Binder design against a Panagrolaimus C-type lectin domain

A cysteine sits in a strand near the end of the target chain, and the starting binder, a 77-residue minibinder, lays a strand of its own alongside it. The target is a C-type lectin domain-containing protein from Panagrolaimus sp. JU765, and the sequence shown may be just one domain of it. All structures and binding effects described here are computed, and none has been measured.

Target: MFAGGSAFNFNSAQEICQKQNANVVSIHNEAENTIVGKLTTLEQGFKSHIVGVWIGLTYSNGAWNWTDGTTFNYQAWGDQDPDNVDRQKCVVFYPDGASDDDYDNYIMQWDTSTCTDNFLRVVCKKDSKSVPISEKP

Starting binder: MKIRIFLKIEKNDDGTVNIYIIIVASPTEEEVYDIASQLFDFVIDVDNEKVYIKGKPVPLTEENKEILEKGKELLKQ

Predicted structure:
């Protein structure tokens, strides 16, 4: 289950990624959303909503923004639209869902969250690097 | 906190390579490498000092220790 660790808020998620010289992940198409889900699924169905995954989407200045500065051009919201953006300015990804209900369970989808809620995981992404082909290992 | 690094290497037409680096951080010990092996060239489990190539764990020979150390070095960049 989840007894071996403690959940963390969005600021801590950012610090975790920053310690790895990375940004919290941005997602720009369905293929990327699927990859994040495949990297984070526990492959055992729903366990708990706190097994959710922080992603790098925040609401500021009347718009959703990726914290890595990339263009907001894709969305995978679980409900018809995000709401409560006056209070819920951060976003959580649920690879295995946020509940065990058959309806509105958010499997592979995003839900808004307050930035002070606590979840167990974060995915970070470093910018891709284009380097000359090297003969070193 | 457990850090797992997923690396994808893609060659470009101009003689360079793109290195894509995704990091999953979690306090739990659960392993989820079976699916990722089809998507990434290397998986590096930093805290357990394990390396997976194409989803299969490999012994820490001198060559494979270099992969582990290179993964840790990439985190510093």
């Amino acid at each position: 289950m989840f007894a071996g660790g403690s959940a963390f808020n969005f600021n801590s998620a950012q610090e975790i990624c920053q310690k790895q010289n990375a940004n919290v992940v941005s997602i720009h198409n369905e293929a990327e959303n699927t990859i994040v889900g495949k990297l984070t699924t526990l492959e055992q169905g729903f366990k708990s909503h706190i097994v959710g995954v922080w992603i790098g989407l925040t609401y500021s200045n009347g718009a959703w923004n990726w914290t890595d500065g990339t263009t907001f051009n894709y969305q995978a919201w679980g409900d018809q639209d995000p709401d409560n953006v006056d209070r819920q300015k951060c976003v959580v990804f649920y690879p295995d869902g946020a509940s065990d209900d058959d309806y509105d369970n958010y499997i592979m989808q995003w839900d808004t969250s307050t930035c002070t809620d606590n979840f167990l995981r974060v995915v970070c992404k470093k910018d891709s690097k284009s380097v000359p082909i090297s003969e070193k290992p | 906190m457990k850090i797992r690094i997923f690396l994808k290497i893609e060659k470009n037409d101009d003689g360079t390579v793109n290195i894509y680096i995704i990091i999953v951080a979690s306090p739990t010990e659960e392993e989820v490498y079976d699916i990722a092996s089809q998507l990434f060239d290397f998986v590096i489990d930093v805290d357990n000092e394990k390396v997976y190539i194409k989803g299969k764990p490999v012994p820490l020979t001198e060559e494979n220790k270099e992969i582990l150390e290179k993964g840790k070095e990439l985190l510093k960049q």

Substitutions always refer to the binder. Each design is compared with the baseline, the best design so far, which at first is the starting binder.

What does I23M/S26W do in the binder's second strand?

Prediction: The pair is harmful. In the baseline, I23 pairs its backbone with target C124 and packs against target Q20, C124 and K126, while S26 rests on target R121. The variant has no reliable pose. Flexible methionine or bulky tryptophan may disturb the pairing, but their effects cannot be separated.

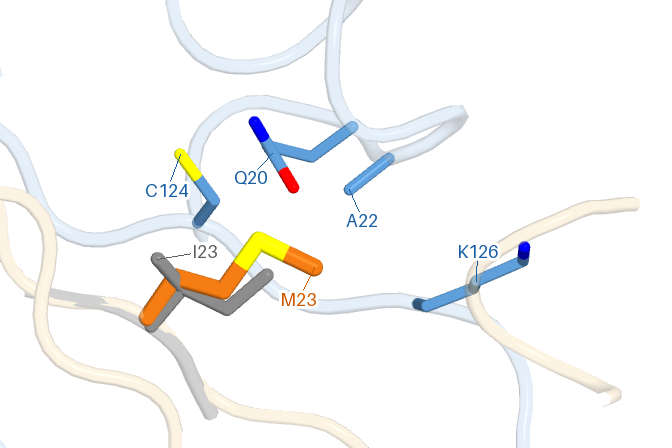
I23M near target Q20, A22, C124 and K126, with the old side chain gray, the new one orange and target residues blue. Throughout, dashed lines are the polar contacts of just the one model drawn; a bond that most other predictions lack is treated as absent in the text.

How does A25Q/E66V fare?

Prediction: Binding is weaker. Binder A25 forms a backbone hydrogen bond with target V122, whereas E66, in the second helix, has no consistent target contact. The variant cannot be placed with confidence. Glutamine may crowd the paired strands, although the helix substitution could also contribute.

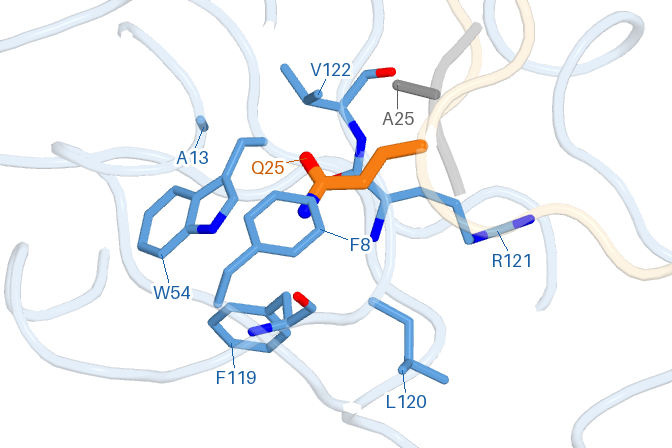
A25Q laid onto the baseline pose, near target F8, L120, R121 and V122.

What follows from L74M/L75I, at the end of the second helix?

Prediction: This design is harmful. Both binder leucines hydrogen-bond through their backbones to target K126, and L75 also bonds to target N21 and packs against target Q20. Although the replacements remain hydrophobic, no dependable pose emerges, suggesting that shape matters at one or both positions.

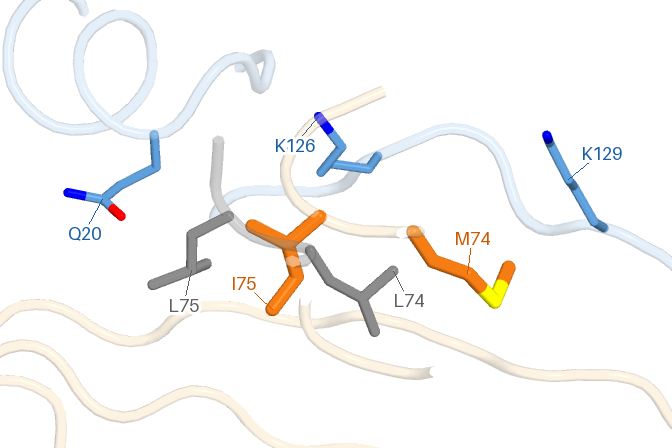
L74M/L75I near target Q20, K126 and K129.

What is the effect of F6S in the first strand?

Prediction: Binding is much weaker. Binder F6 lies against target L39, and with serine the binding arrangement becomes uncertain. A small polar group cannot fill the space of an aromatic ring, which may support the binder's own fold as well as touch the target.

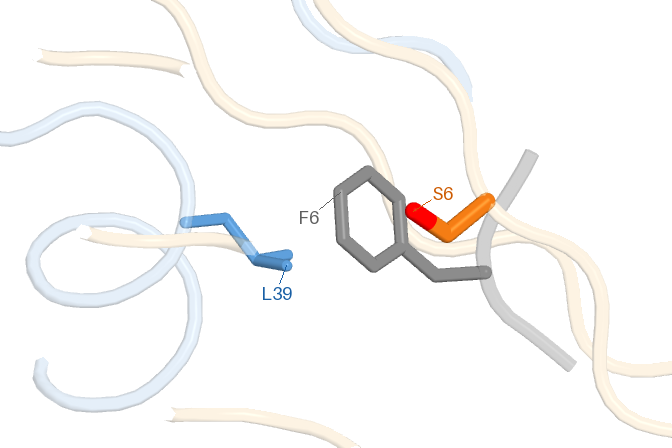
F6S laid onto the baseline pose, near target L39.

How does N18S/A25L compare with the baseline?

Prediction: The combination is harmful. Binder N18 only grazes target K129 and S130, while A25 pairs with target V122. The variant's position is unresolved. Another larger residue at 25 accompanies a loss, which fits limited room there, but N18S cannot be excluded as a cause.

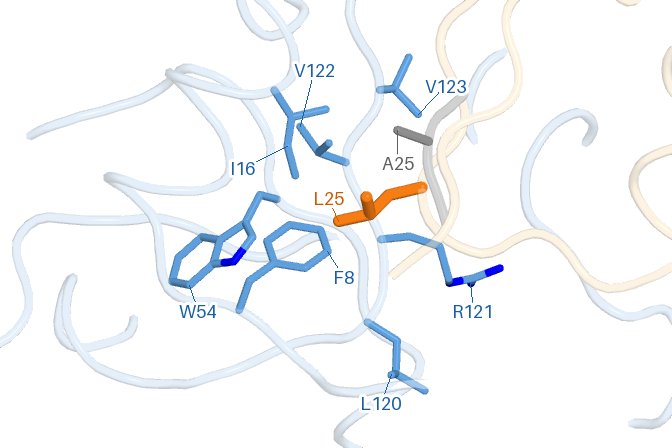
A25L laid onto the baseline pose, near target F8, I16, L120 and V122.

What happens with L75Q/K76P?

Prediction: Binding is far weaker. In the baseline, L75 packs against target Q20 and its backbone bonds to target N21 and K126; the K76 backbone also bonds to that asparagine. No trustworthy pose is found. Glutamine removes a hydrophobic side chain and proline restricts the backbone, so either could unsettle the helix end.

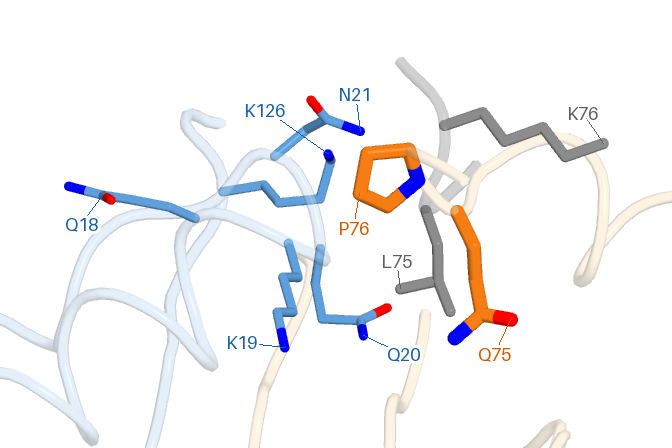
L75Q/K76P laid onto the baseline pose, near target Q20, N21 and K126.

What does Y20L/I35V do to the second strand and first helix?

Prediction: The pair is helpful. Binder Y20 lay against target S128, whereas L20 meets target K125, whose long side chain offers a nonpolar surface. V35 gives up the isoleucine's contacts with target K38 and E43. Binder G15 also loses its backbone bond to target I133, and I23 its packing on target K126. With these losses, the contacts do not readily explain the gain. Both substitutions enter the baseline.

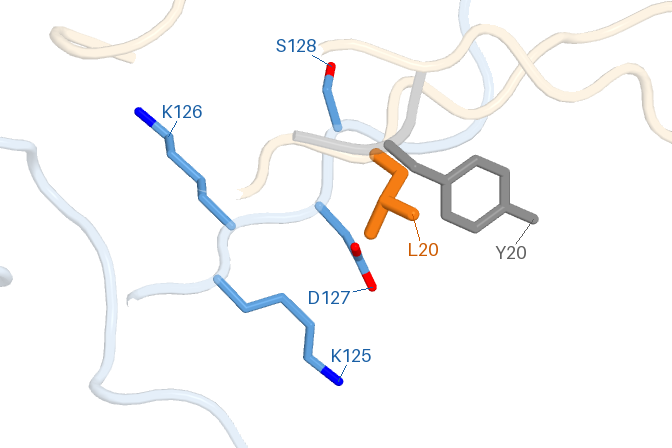
Y20L near target K125, K126, D127 and S128.

How does A25Q/K76F fare on this baseline?

Prediction: It is very harmful. Binder A25 still pairs with target V122 in the baseline, while K76 now only brushes target N21 and K126. The variant lacks a convincing pose. Crowding at 25 is again plausible, though phenylalanine at 76 may add to the cost.

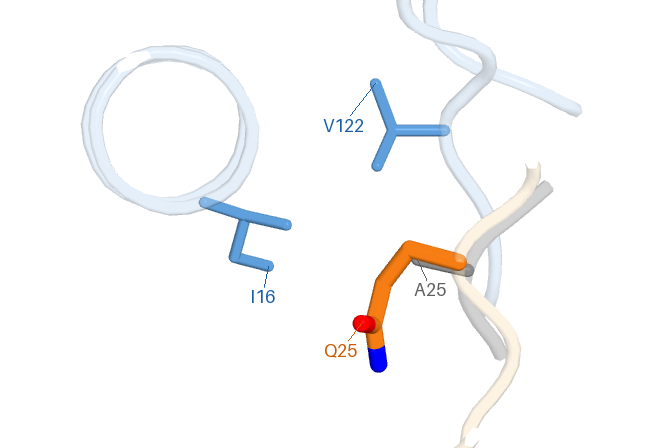
A25Q near target I16 and V122.

What comes of I19N in the second strand?

Prediction: Binding is weaker. Binder I19 had little contact with target D127 and S128, while N19 pairs its backbone with that serine and hydrogen-bonds to target S128 and S130. Binder D14 gains a salt bridge to target K129, but V17 loses its backbone bond to target V131. The new polar contacts may not repay the altered pairing and the loss of a hydrophobic, strand-favoring residue.

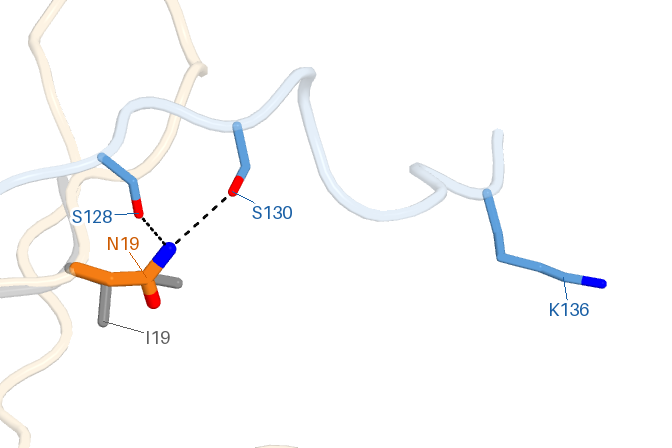
I19N near target S128, S130 and K136.

What is the result of I23F/L74Q?

Prediction: These substitutions are strongly harmful. Binder F23 keeps the isoleucine's contacts with target Q20 and C124 and adds target A22. Q74 retains the backbone bond to target K126, but L75 loses its bond to target N21. The ring or the polar glutamine may displace the helix end, though such modest contact changes hardly explain so large a loss.

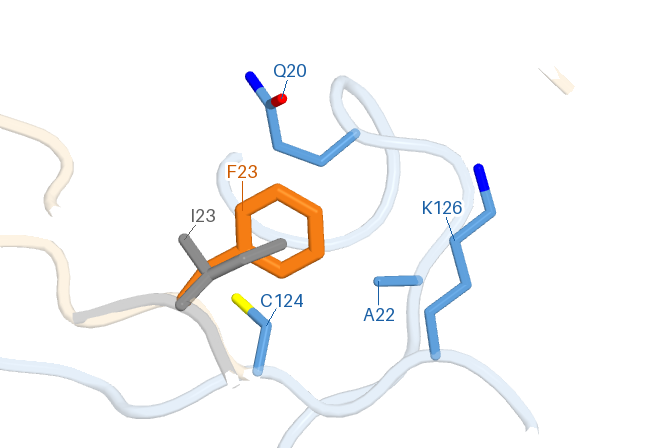
I23F near target Q20, A22, C124 and K126.

How does N18Y/L74M affect binding?

Prediction: Binding becomes weaker. Binder N18 barely reached target S128 through S130, whereas Y18 hydrogen-bonds to target D127 and packs against target D127 and S128. M74 keeps the backbone bond to target K126, and binder T28 gains contact with target G4. These contacts do not explain the loss. Every replacement of L74 so far accompanies weaker predicted binding, though none is tested alone.

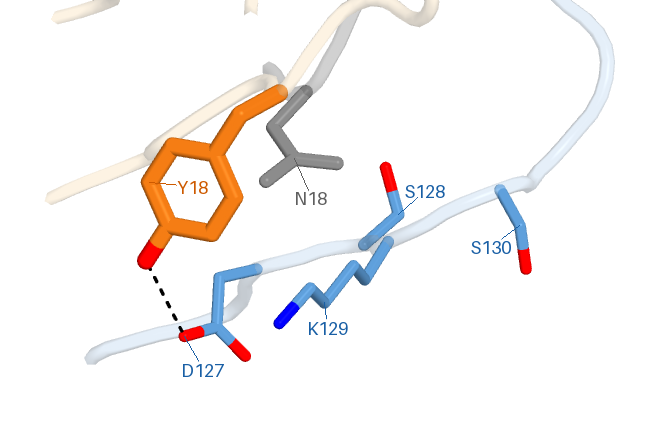
N18Y near target D127, S128, K129 and S130.

What does I22K do in the middle of the second strand?

Prediction: It is harmless, leaving binding about the same. Binder K22 retains the isoleucine's packing on target L39 and K125 and adds target V25, while binder V24 gains contact with target L39. Lysine's hydrocarbon stem can probably stand in for isoleucine here. The baseline keeps I22.

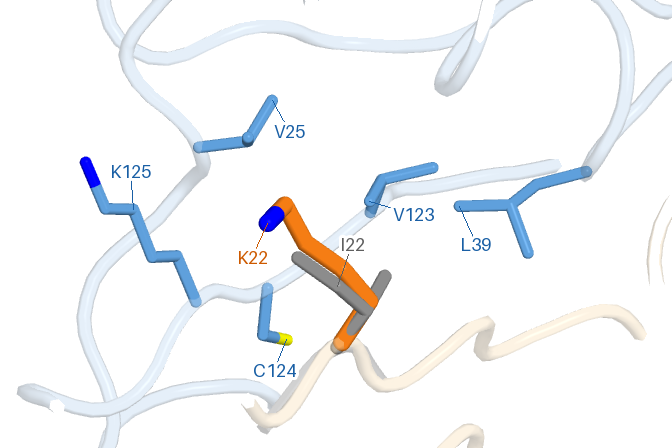
I22K near target V25, L39, V123 and K125.

What follows from P27T, in the loop after that strand?

Prediction: Binding is essentially unchanged. Binder P27 packs against target G5 and L120. T27 touches target G5, S6 and F8, hydrogen-bonds to the backbones of target S6 and L120, and pairs its own backbone with the latter. The cost of taking polar groups out of water may offset these bonds. The substitution is not kept.

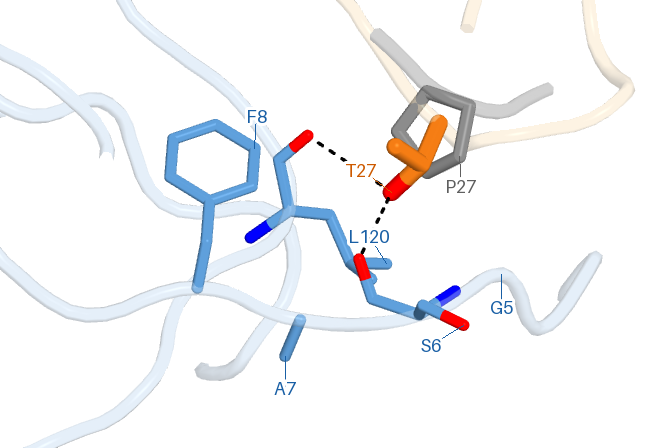
P27T near target G5, S6, F8 and L120.

And what about P27L?

Prediction: Binding is much stronger. In place of proline's contacts with target G5 and L120, binder L27 packs against target F8 and L120 and forms a backbone bond with that leucine. Neighboring T28 gains contacts with target V51, L120 and R121. Threonine at 27 also paired with target L120, so the advantage probably comes from leucine's hydrophobic fit and the reseated loop. P27L joins the baseline.

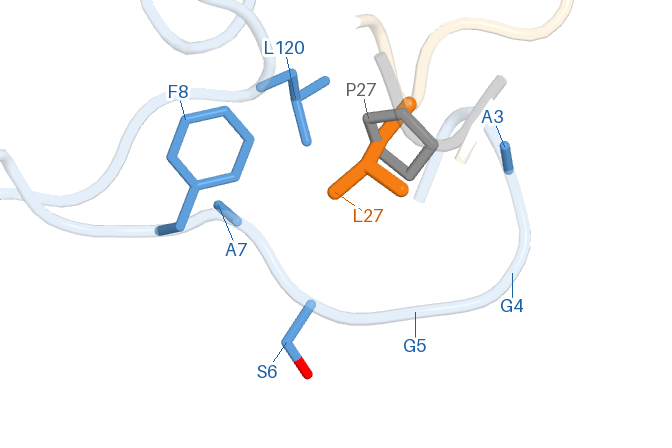
P27L near target G5, S6, F8 and L120.

How does F6W/N64Y fare?

Prediction: The design is helpful. Binder W6 loses the phenylalanine's contact with target L39, and neither it nor position 64, before or after substitution, touches the target consistently. Elsewhere, binder V17 gains a backbone bond to target S130 and N18 packs against target K129, while T16 trades a hydrogen bond to target S130 for packing and I19 loses its backbone bond to target K129. The benefit may be indirect, through the binder's fold, and cannot be assigned to either substitution. Both are carried forward.

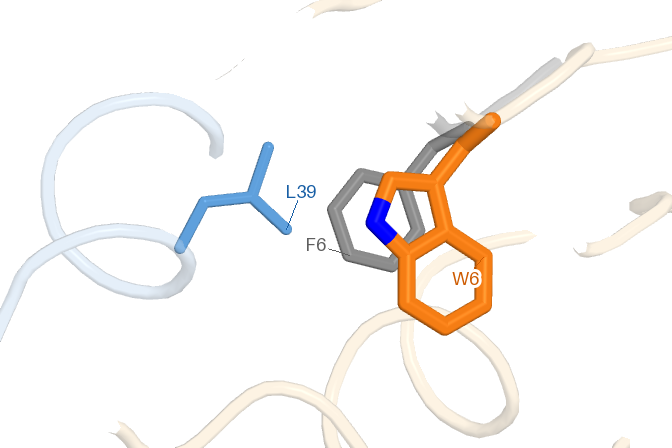
F6W near target L39.

What is the effect of I5L in the first strand?

Prediction: It is highly harmful. Binder I5 makes only glancing contact with target Q20, yet the leucine variant has no reliable pose. That contact explains little. Isoleucine branches close to the backbone and favors strands, so it may be supporting the binder's structure.

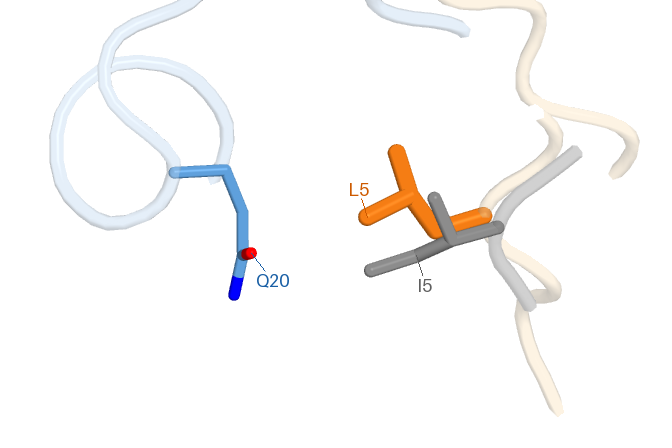
I5L laid onto the baseline pose, near target Q20.

What happens with T16I/I22V?

Prediction: Binding is far weaker. Binder T16 packs against target S130 and V131, while I22 now only skims target L39, V123 and C124. The variant's placement is uncertain. Position 22 tolerated lysine earlier, which may point to the loss of threonine's hydroxyl, but valine could instead be too short.

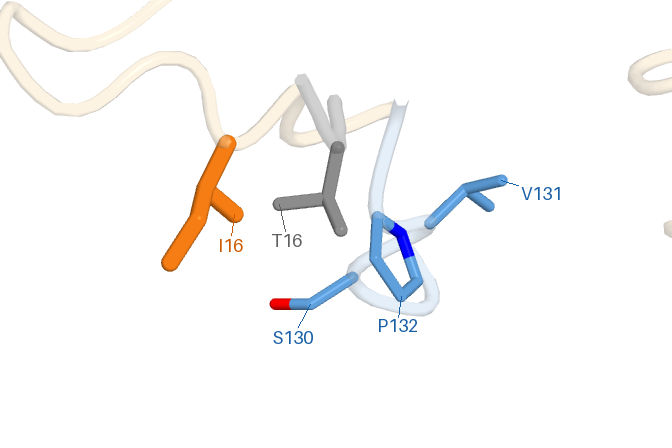
T16I near target S130, V131 and P132.

How does A25S/L27G compare?

Prediction: The pair is severely harmful. Binder A25 pairs with target V122, and L27 packs against target S6, F8 and L120 while bonding to the leucine's backbone. No confident arrangement remains. Glycine removes that hydrophobic side chain and loosens the loop, a likely cause, although serine's polarity at 25 may also matter.

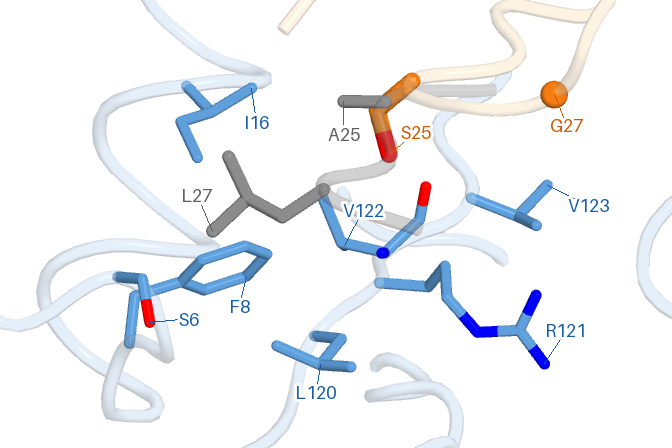
A25S/L27G laid onto the baseline pose, near target F8, L120, R121 and V122.

The best design overall carries F6W/Y20L/P27L/I35V/N64Y. Its predicted binding is much stronger than that of the starting binder, and its interface is modelled with confidence.

Final binder: MKIRIWLKIEKNDDGTVNILIIIVASLTEEEVYDVASQLFDFVIDVDNEKVYIKGKPVPLTEEYKEILEKGKELLKQ

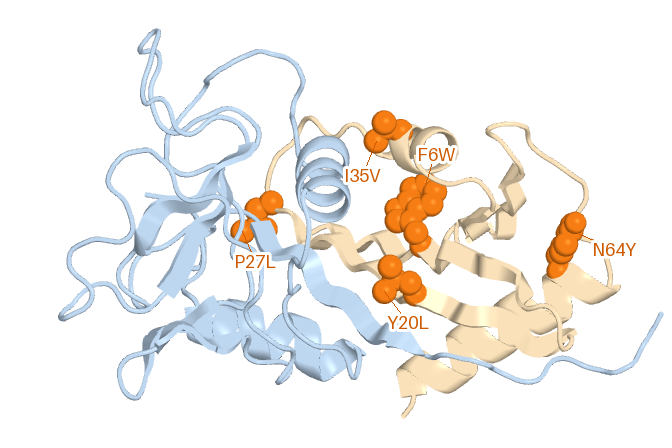
The final complex, with the target pale blue, the binder pale orange and side chains that differ from the start shown as orange spheres.

For this target, the predictions favor a binder strand that pairs along target L120 through V131. Binder V17, I19, I21, I23, A25 and L27 supply the backbone hydrogen bonds. The clearest side-chain preference is leucine at 27, against target F8 and L120, with T28 reaching target V51 and R121. Hydrophobic isoleucine is preferred to asparagine at 19, while 22 accepts lysine. Isoleucine at 23, beside target C124, and small, nonpolar alanine at 25 are worth keeping, although their replacements are tested only in pairs.

Around that strand, the predictions favor keeping T16 against target S130 and V131, and leucines at 74 and 75, whose backbones bond to target K126 and N21 respectively. They also favor isoleucine at 5 and a large aromatic residue at 6, possibly for the binder's own fold. Y20L/I35V and F6W/N64Y are supported only as pairs. Avoid stripping the side chain from 6 or 27, enlarging 23 or 25, or adding polar contacts at the expense of hydrophobic fit, since extra hydrogen bonds alone do not bring stronger predicted binding here.